# Shaping a minibinder against a DUF305 domain-containing protein

Target, a DUF305 domain-containing protein from Alphaproteobacteria: MNIMKTALATAIATLAFSAPALAQDAGFESPEQCTDMSAVGEMDHSAMGHDGPADDTGSESVDLDAMPEHVQENMRRMAITMPAMEEGMMREDADVAFACAMIAHHQGAIDMAQVLLEYGDDPQMIELAGEIIAAQVGEIDKMTAWLVENAE

Starting design, a 71-residue minibinder: ETLFEEFARAILENPDFLSDPRNEPRLRYFLAERLLGGDRLPPETRRALERLRAHDPEFVERFERRRAARR

Modelled complex:
Amino acid sequence: MNIMKTALATAIATLAFSAPALAQDAGFESPEQCTDMSAVGEMDHSAMGHDGPADDTGSESVDLDAMPEHVQENMRRMAITMPAMEEGMMREDADVAFACAMIAHHQGAIDMAQVLLEYGDDPQMIELAGEIIAAQVGEIDKMTAWLVENAE
Amino acid sequence: ETLFEEFARAILENPDFLSDPRNEPRLRYFLAERLLGGDRLPPETRRALERLRAHDPEFVERFERRRAARR
Repeated sequence: MNIMKTALATAIATLAFSAPALAQDAGFESPEQCTDMSAVGEMDHSAMGHDGPADDTGSESVDLDAMPEHVQENMRRMAITMPAMEEGMMREDADVAFACAMIAHHQGAIDMAQVLLEYGDDPQMIELAGEIIAAQVGEIDKMTAWLVENAE
Repeated sequence: ETLFEEFARAILENPDFLSDPRNEPRLRYFLAERLLGGDRLPPETRRALERLRAHDPEFVERFERRRAARR
């Protein structure tokens, strides 16, 4: 008679979190139309002037943990958007390259504005950060929509 | 009308504004201005904060904690 209610209460708690999101981990990702270059990574990297010293970007260049938190957060976000902008601008179609690179560029500006909103106190900079966000979110939406329709 | 007032109105009147993740930067801006202005701001902006907090209490609490820790 009471078999059903006692056994099921325990099983329900585990289903609540099969949510899809890469959620908080995802950060910025370029539109699909912008990432085919990663599969064609046969572009000669030495021609791009990449053959600097091995691992120069490692521990020797900057100790991020010693920096203010707003610097650390900006550098962390830039590590995502800067490569995306560079990859995007390498698309062969100039219109696609513009949209892809500018989407990543705008996300970087929005990220910096959001970091200011977390760590800054100046009313003029906070208002400017809001203006940047409002304008550039809309521009990202326009460029993303254009890519979906035109850059198959 | 300022962007702050525009976003406060959107929070109160646009049922999709809070649920669209693309508005998260706009919500951070609203929270920053709300904290800066405090109780001097119009009553509807307090209602907008209450509505945002009811919708996503962890988002608002994390933002407020982070800002308080900086000061």

The site is mostly helical, with nonpolar target residues such as Ile110, Leu117, Ile126 and Ile133 among acids such as Glu118, Asp121 and Asp141. Binder helix 2 lies across this surface, helix 4 meets the stretch from Leu117 to Asp121, and helix 1 reaches Ala134.

All structures and verdicts here come from computation, not measurement. Each design changes the incumbent, the best binder so far. Changes are always in the binder, and residues numbered above 71 always belong to the target.

## Helices 2 and 4

What happens with p.Glu33Ile + p.Arg67Trp?

Prediction: The design underperforms the start by a wide margin in silico and cannot be placed reliably on the target. In the start, Glu33 rests on target Ile126, while Arg67 hydrogen-bonds to the backbone of Leu117 and Gly120 and pairs with Asp121. Tryptophan lacks arginine's charge and its fan of hydrogen-bond donors, a plausible cost, though either change could be responsible.

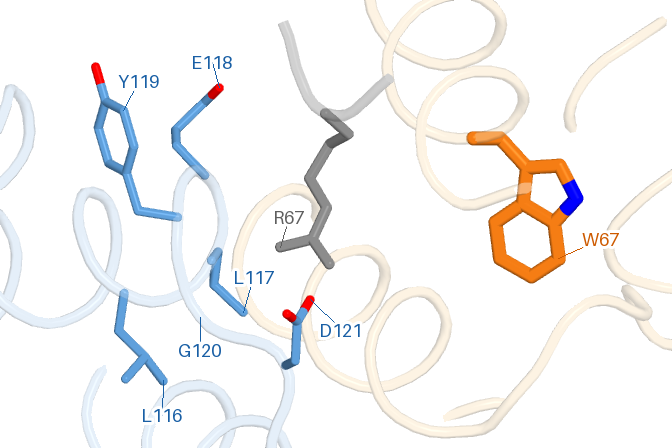
The p.Arg67Trp change overlaid on the earlier pose near target Leu117 to Asp121, with the old side chain gray, the new one orange and target residues blue. Only one of the repeated predictions is pictured each time, with dashes for its possible hydrogen bonds; the text goes by what most predictions agree on, which may be fewer bonds.

How does p.Arg28Ala + p.Glu33Arg compare with the start?

Prediction: Predicted binding is stronger, and this becomes the incumbent. Arg28 had a hydrogen bond to target Gln114 and a salt bridge to Glu118; alanine simply sits against Gln114 and Leu117. Position 33 trades contact with Ile126 for a salt bridge to Glu127. Binder Glu24 and Tyr29 gain hydrogen bonds to Gln114 and Glu127, respectively, while Arg67 stops leaning on Glu118. A closer fit and better charge matching may both contribute.

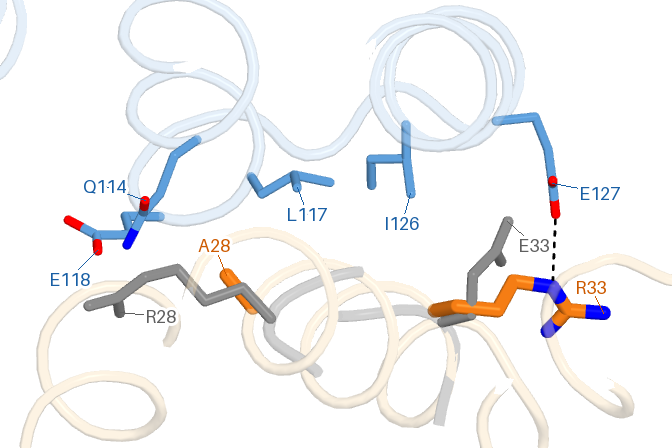
The changes p.Arg28Ala + p.Glu33Arg with target Gln114, Leu117, Glu118, Ile126 and Glu127.

What would you expect from p.Arg22Tyr + p.Arg67Pro?

Prediction: The pair is predicted to diminish binding greatly, and no trustworthy complex emerges. Tyrosine cannot reproduce Arg22's salt bridge to target Asp141. Proline cannot donate Arg67's hydrogen bond to the Gly120 backbone, and it may also distort helix 4.

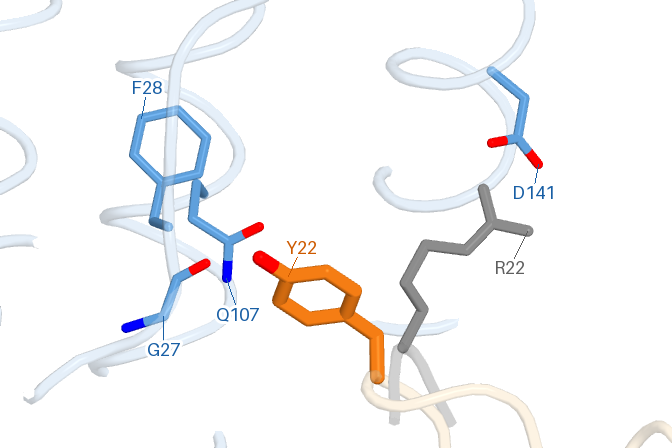
The p.Arg22Tyr change overlaid on the earlier pose near target Gln107 and Asp141.

## Helix 1 and the far end of helix 4

Does p.Phe7Tyr + p.Ala69Ser make a difference?

Prediction: It outperforms the incumbent in silico, and both changes carry forward. Each adds a hydroxyl group. Position 7 only grazes target Ala134 before and after, binder position 69 has no lasting partner in either model, and Leu3 loses contact with Gly130. These contacts do not explain the gain.

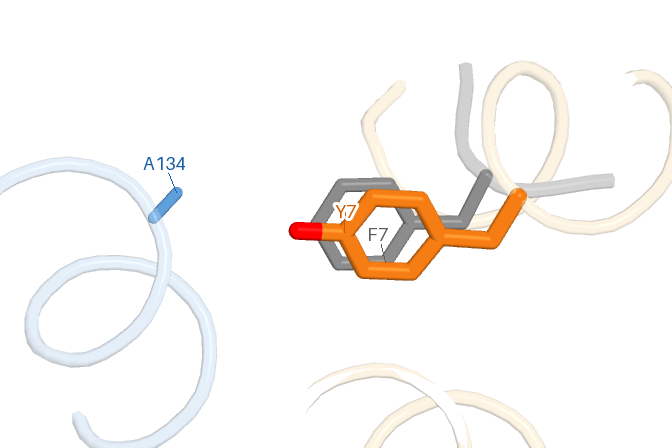
The p.Phe7Tyr change beside target Ala134.

And p.Leu3Glu + p.Arg66Gln?

Prediction: Predicted binding is weaker, so the incumbent stays. Glu3 touches target Ala134 as leucine did, position 66 moves from Glu118 to Tyr119, and the binder shifts. Adding an acid and removing a positive charge may both be unwelcome on this acidic surface.

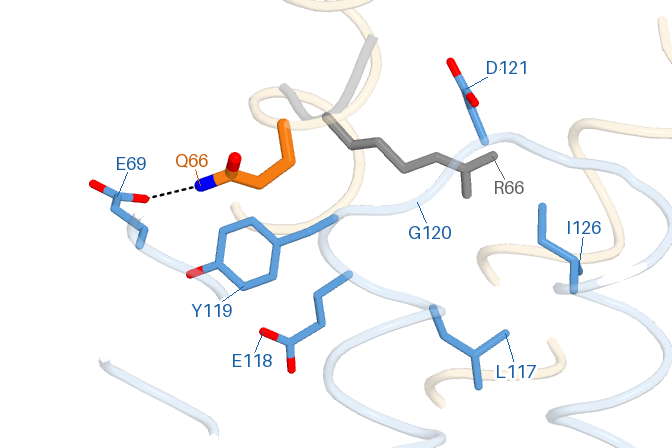
The p.Arg66Gln change with target Glu69, Glu118 and Tyr119.

Where does p.Leu3Lys + p.Ala28Val + p.Arg62Ile lead?

Prediction: This design badly underperforms in silico, with its placement left uncertain. In the incumbent, Leu3 meets target Ala134, Ala28 fits against Gln114 and Leu117, and Arg62 pairs with Glu118. Isoleucine gives up that charge pair, and both it and valine are beta-branched, which helices tend to disfavor. No single cause can be picked out.

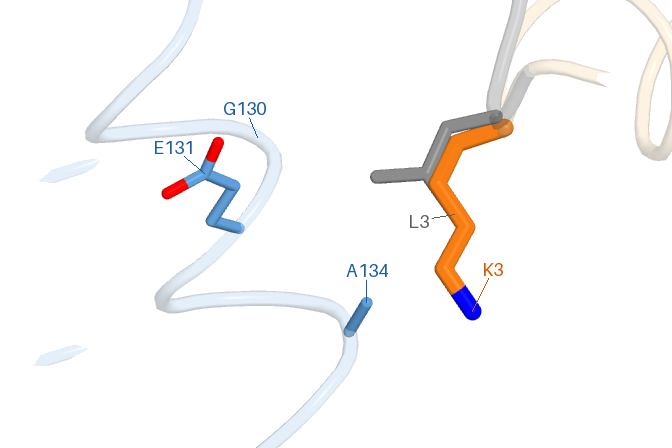
The p.Leu3Lys change overlaid on the earlier pose near target Gly130, Glu131 and Ala134.

## Helix 3 and its neighboring loop

What follows from p.Arg40Gly + p.Thr45His + p.Arg53Ala?

Prediction: Together they are predicted to boost binding, and all three join the incumbent. None of these positions holds a steady contact with the target, before or after. The binder does settle differently, and the backbone of Arg67 gains a hydrogen bond to that of target Glu118. The benefit is presumably indirect.

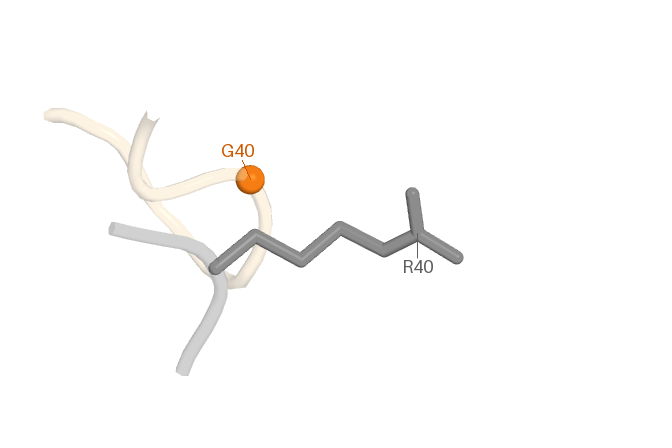
The p.Arg40Gly change, with no target residue near enough to draw.

## The face of helix 2 and the tail

How does p.Tyr29Gln + p.Leu36Ile + p.Arg71Val fare?

Prediction: Predicted binding is far weaker, and the model finds no convincing arrangement. Tyr29 normally covers target Leu117 and Gly130 while hydrogen-bonding to Glu127. Leu36 lies on Pro123 and Ile126, and Arg71 has no regular partner. Glutamine can form hydrogen bonds but offers no broad ring, so poorer nonpolar packing is a reasonable guess, perhaps compounded by the altered branching at 36.

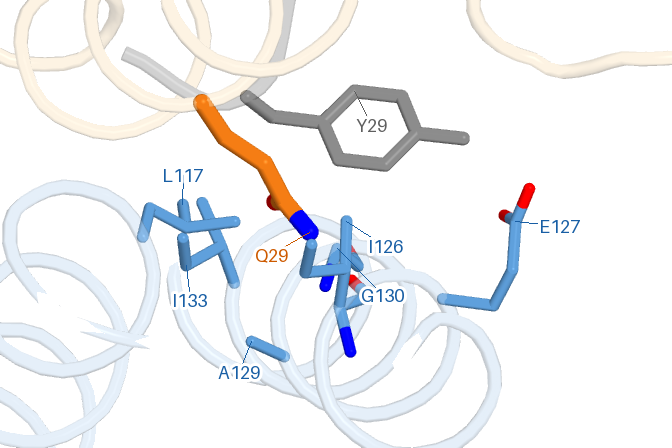
The p.Tyr29Gln change overlaid on the earlier pose among target Leu117, Glu127 and Gly130.

What about p.Ser19Ala + p.Glu24Arg + p.Ala28Pro?

Prediction: In silico it underperforms severely, yielding no dependable complex. Ser19 has no stable target contact, but Glu24 hydrogen-bonds to target Gln114, and Ala28 nestles against Gln114 and Leu117. Proline may kink helix 2 here, while arginine replaces a hydrogen-bond acceptor with a longer donor.

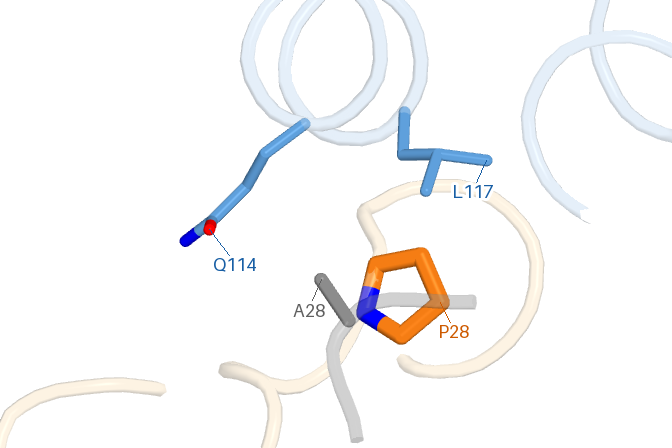
The p.Ala28Pro change overlaid on the earlier pose beside target Gln114 and Leu117.

Suppose the design carries p.Arg33Glu + p.Arg70Val + p.Arg71Lys?

Prediction: The combination is predicted to diminish binding sharply. Back as glutamate, residue 33 loses its salt bridge to target Glu127 and only brushes Ile126. Val70 still touches Tyr119 but lacks arginine's hydrogen bond to that residue's backbone and its salt bridge to Asp121. Position 71 stays unengaged. New contacts from Tyr29 to Ile126 and Arg66 to Tyr119 apparently cannot offset the lost charge pairs.

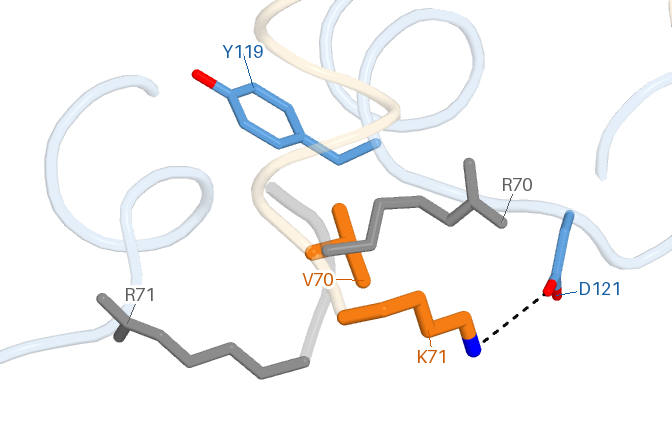
The changes p.Arg70Val + p.Arg71Lys near target Tyr119 and Asp121, with the old binder overlaid on the new pose.

What does p.Arg22Met + p.Tyr29Gln + p.Arg70Met do?

Prediction: Much weaker binding is predicted, with no credible placement. Methionine is long and flexible but uncharged, so it cannot replace the salt bridges from Arg22 to target Asp141 or from Arg70 to Asp121. The Tyr29 ring over Leu117 and Gly130 disappears too. Both ends and the middle of the interface change at once, so blame cannot be apportioned.

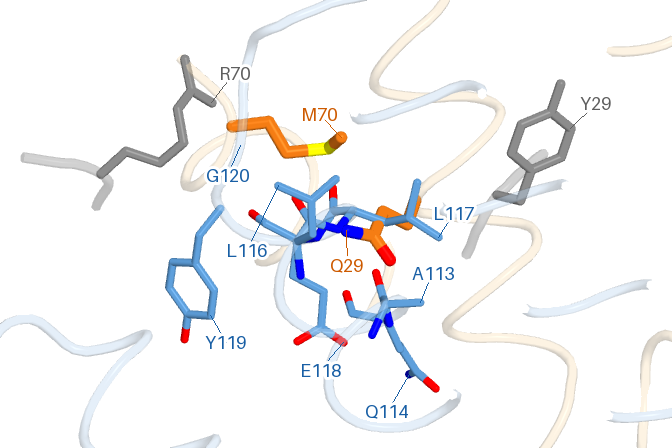
The changes p.Tyr29Gln + p.Arg70Met overlaid on the earlier pose near target Gln114, Leu117 and Tyr119.

How would you judge p.Arg26His + p.Arg33Tyr?

Prediction: It greatly underperforms the incumbent in silico. His26 keeps arginine's contact with target Val137 and adds Ile133. Tyr33, however, hardly reaches Glu127, so that salt bridge goes, and Tyr29's hydrogen bond to the same acid is also lost. Weakened contact with Glu127 seems the likelier cause, although removing the charge at 26 may matter too.

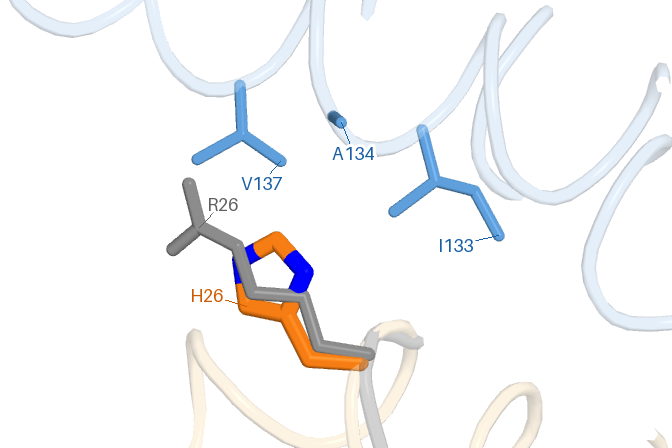
The p.Arg26His change with target Ile133, Ala134 and Val137.

What comes of p.Pro25Thr + p.Leu36Trp + p.Phe59Thr?

Prediction: Predicted binding is much weaker. Position 25 keeps target Ile133 but exchanges Ile110 for Gln114, Trp36 retains leucine's partners Pro123 and Ile126, and position 59 loses its faint touch on Gln114. The binder shifts, breaking the contacts of Glu24 and Ala28 with Gln114 and of Arg26 with Val137. Tyr29, Arg62 and Arg66 gain contacts, but these seem not to repay the disturbed seating of helix 2.

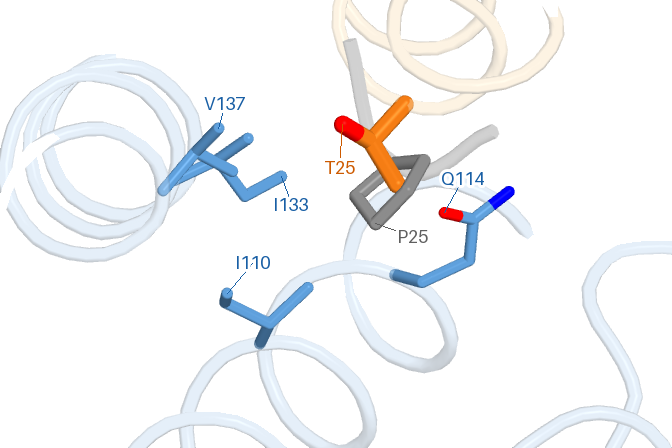
The p.Pro25Thr change among target Ile110, Gln114, Ile133 and Val137.

## The start of helix 2 and the helix 4 edge

Which way does p.Glu24His + p.Arg67Lys go?

Prediction: This pair is predicted to diminish binding steeply, leaving the binding geometry unresolved. Glu24's hydrogen bond to target Gln114 is at stake, as are Arg67's bonds to Asp121 and the backbone of Leu117 and Gly120. Lysine preserves the charge but may not span those partners as arginine's flat guanidinium group does. The histidine could also contribute.

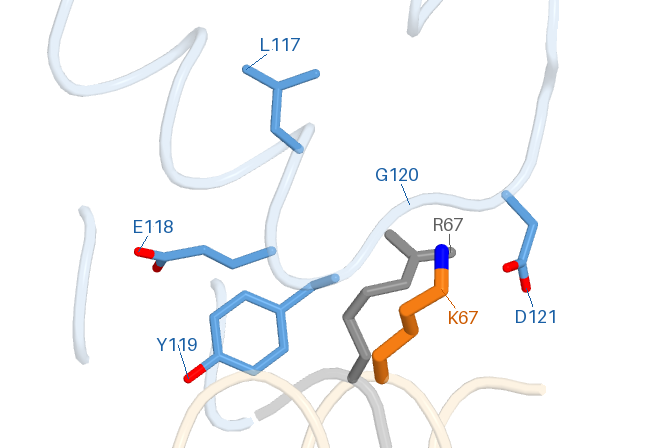
The p.Arg67Lys change overlaid on the earlier pose beside target Leu117 to Asp121.

What is the effect of p.Arg22Pro + p.Arg26Asn?

Prediction: The design underperforms heavily in silico, and its position on the target is unclear. Arg22 had paired with target Asp141, and Arg26 had lain against Val137. Both replacements are shorter and neutral, which probably loosens this end of helix 2.

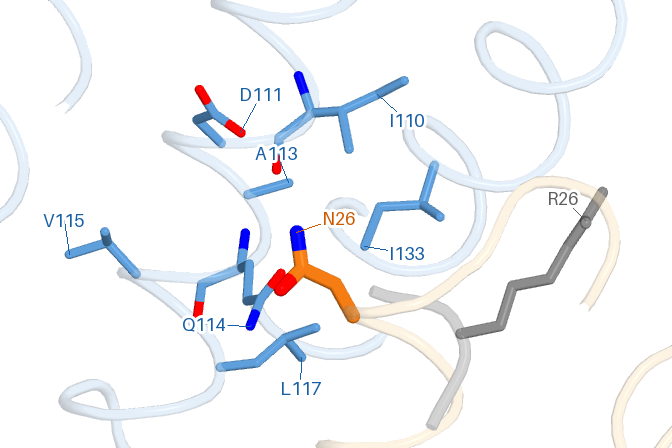
The p.Arg26Asn change overlaid on the earlier pose near target Ile110, Gln114 and Ile133.

How about p.Leu41Ala + p.Ser69Ala?

Prediction: Weaker binding is predicted. Position 41 has no persistent target contact in either form. In the present incumbent, binder Ser69 hydrogen-bonds to target Glu69, which alanine merely skims. The missing hydroxyl is a plausible explanation, though Leu41 might also support the binder's own fold.

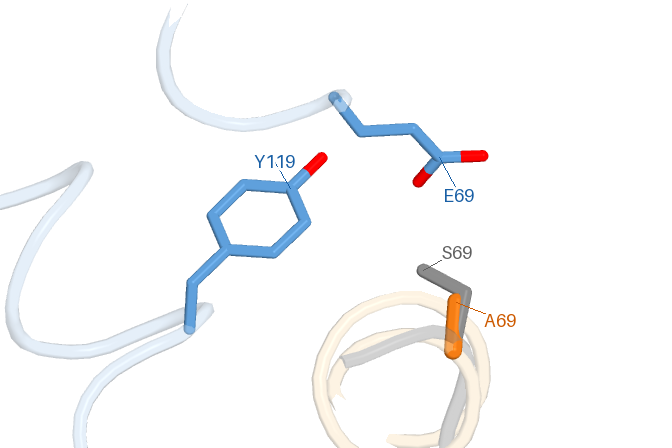
The p.Ser69Ala change with target Glu69 and Tyr119.

Where does p.Ser19Glu + p.Ala28Phe stand?

Prediction: It underperforms the incumbent in silico. Position 19 remains without a steady partner. Phe28 keeps alanine's contacts with target Gln114 and Leu117 and adds Glu118, but Glu24 loses Gln114, Phe63 loses Leu117, and Arg66 loses Tyr119. The large ring appears to gain contact at its neighbors' expense.

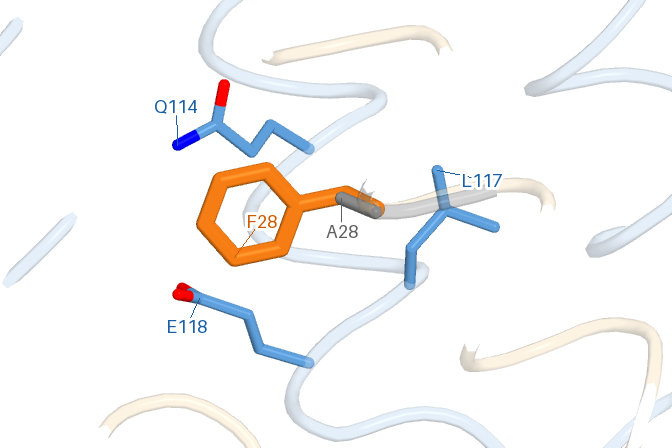
The p.Ala28Phe change near target Gln114, Leu117 and Glu118, with the old binder overlaid on the new pose.

## The whole interface

The best design carries p.Phe7Tyr + p.Arg28Ala + p.Glu33Arg + p.Arg40Gly + p.Thr45His + p.Arg53Ala + p.Ala69Ser. It far outperforms the start in silico, and its interface is predicted with confidence.

Final sequence: ETLFEEYARAILENPDFLSDPRNEPRLAYFLARRLLGGDGLPPEHRRALERLAAHDPEFVERFERRRASRR

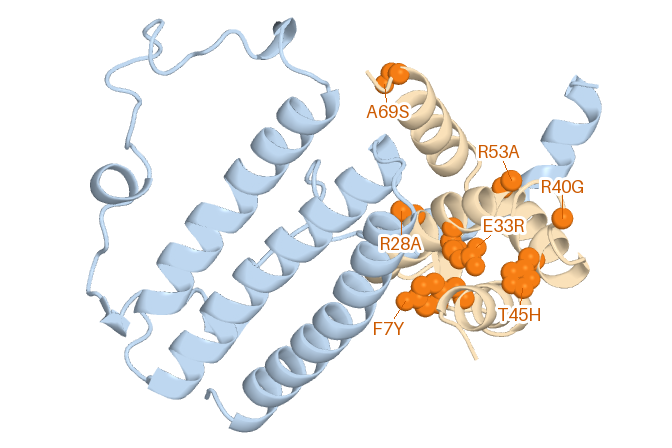
The final complex, with the target pale blue, the binder pale orange and side chains that differ from the start as orange spheres.

Because changes always come in groups, preferences at single positions are inferences. The predictions favor a closely seated helix 2: Pro25 on target Ile110 and Ile133, small alanines at 28 and 32 against Leu117, and Leu36 on Pro123 and Ile126. At 29 they favor tyrosine, whose ring covers Leu117 and Gly130 and whose hydroxyl can reach Glu127.

Around that center, they favor arginines facing target acids: Arg22 with Asp141, Arg33 with Glu127, Arg66 with Glu73 and Glu118, and Arg67 and Arg70 with Asp121 and the nearby backbone. Hydrogen bonds from binder Glu24 to target Gln114 and from binder Ser69 to target Glu69 complete the rim.

The predictions disfavor designs that replace these arginines, even with lysine at 67, remove the ring at 29, enlarge Ala28, or introduce proline into the contacting helices. An added contact is worth judging by what its neighbors lose.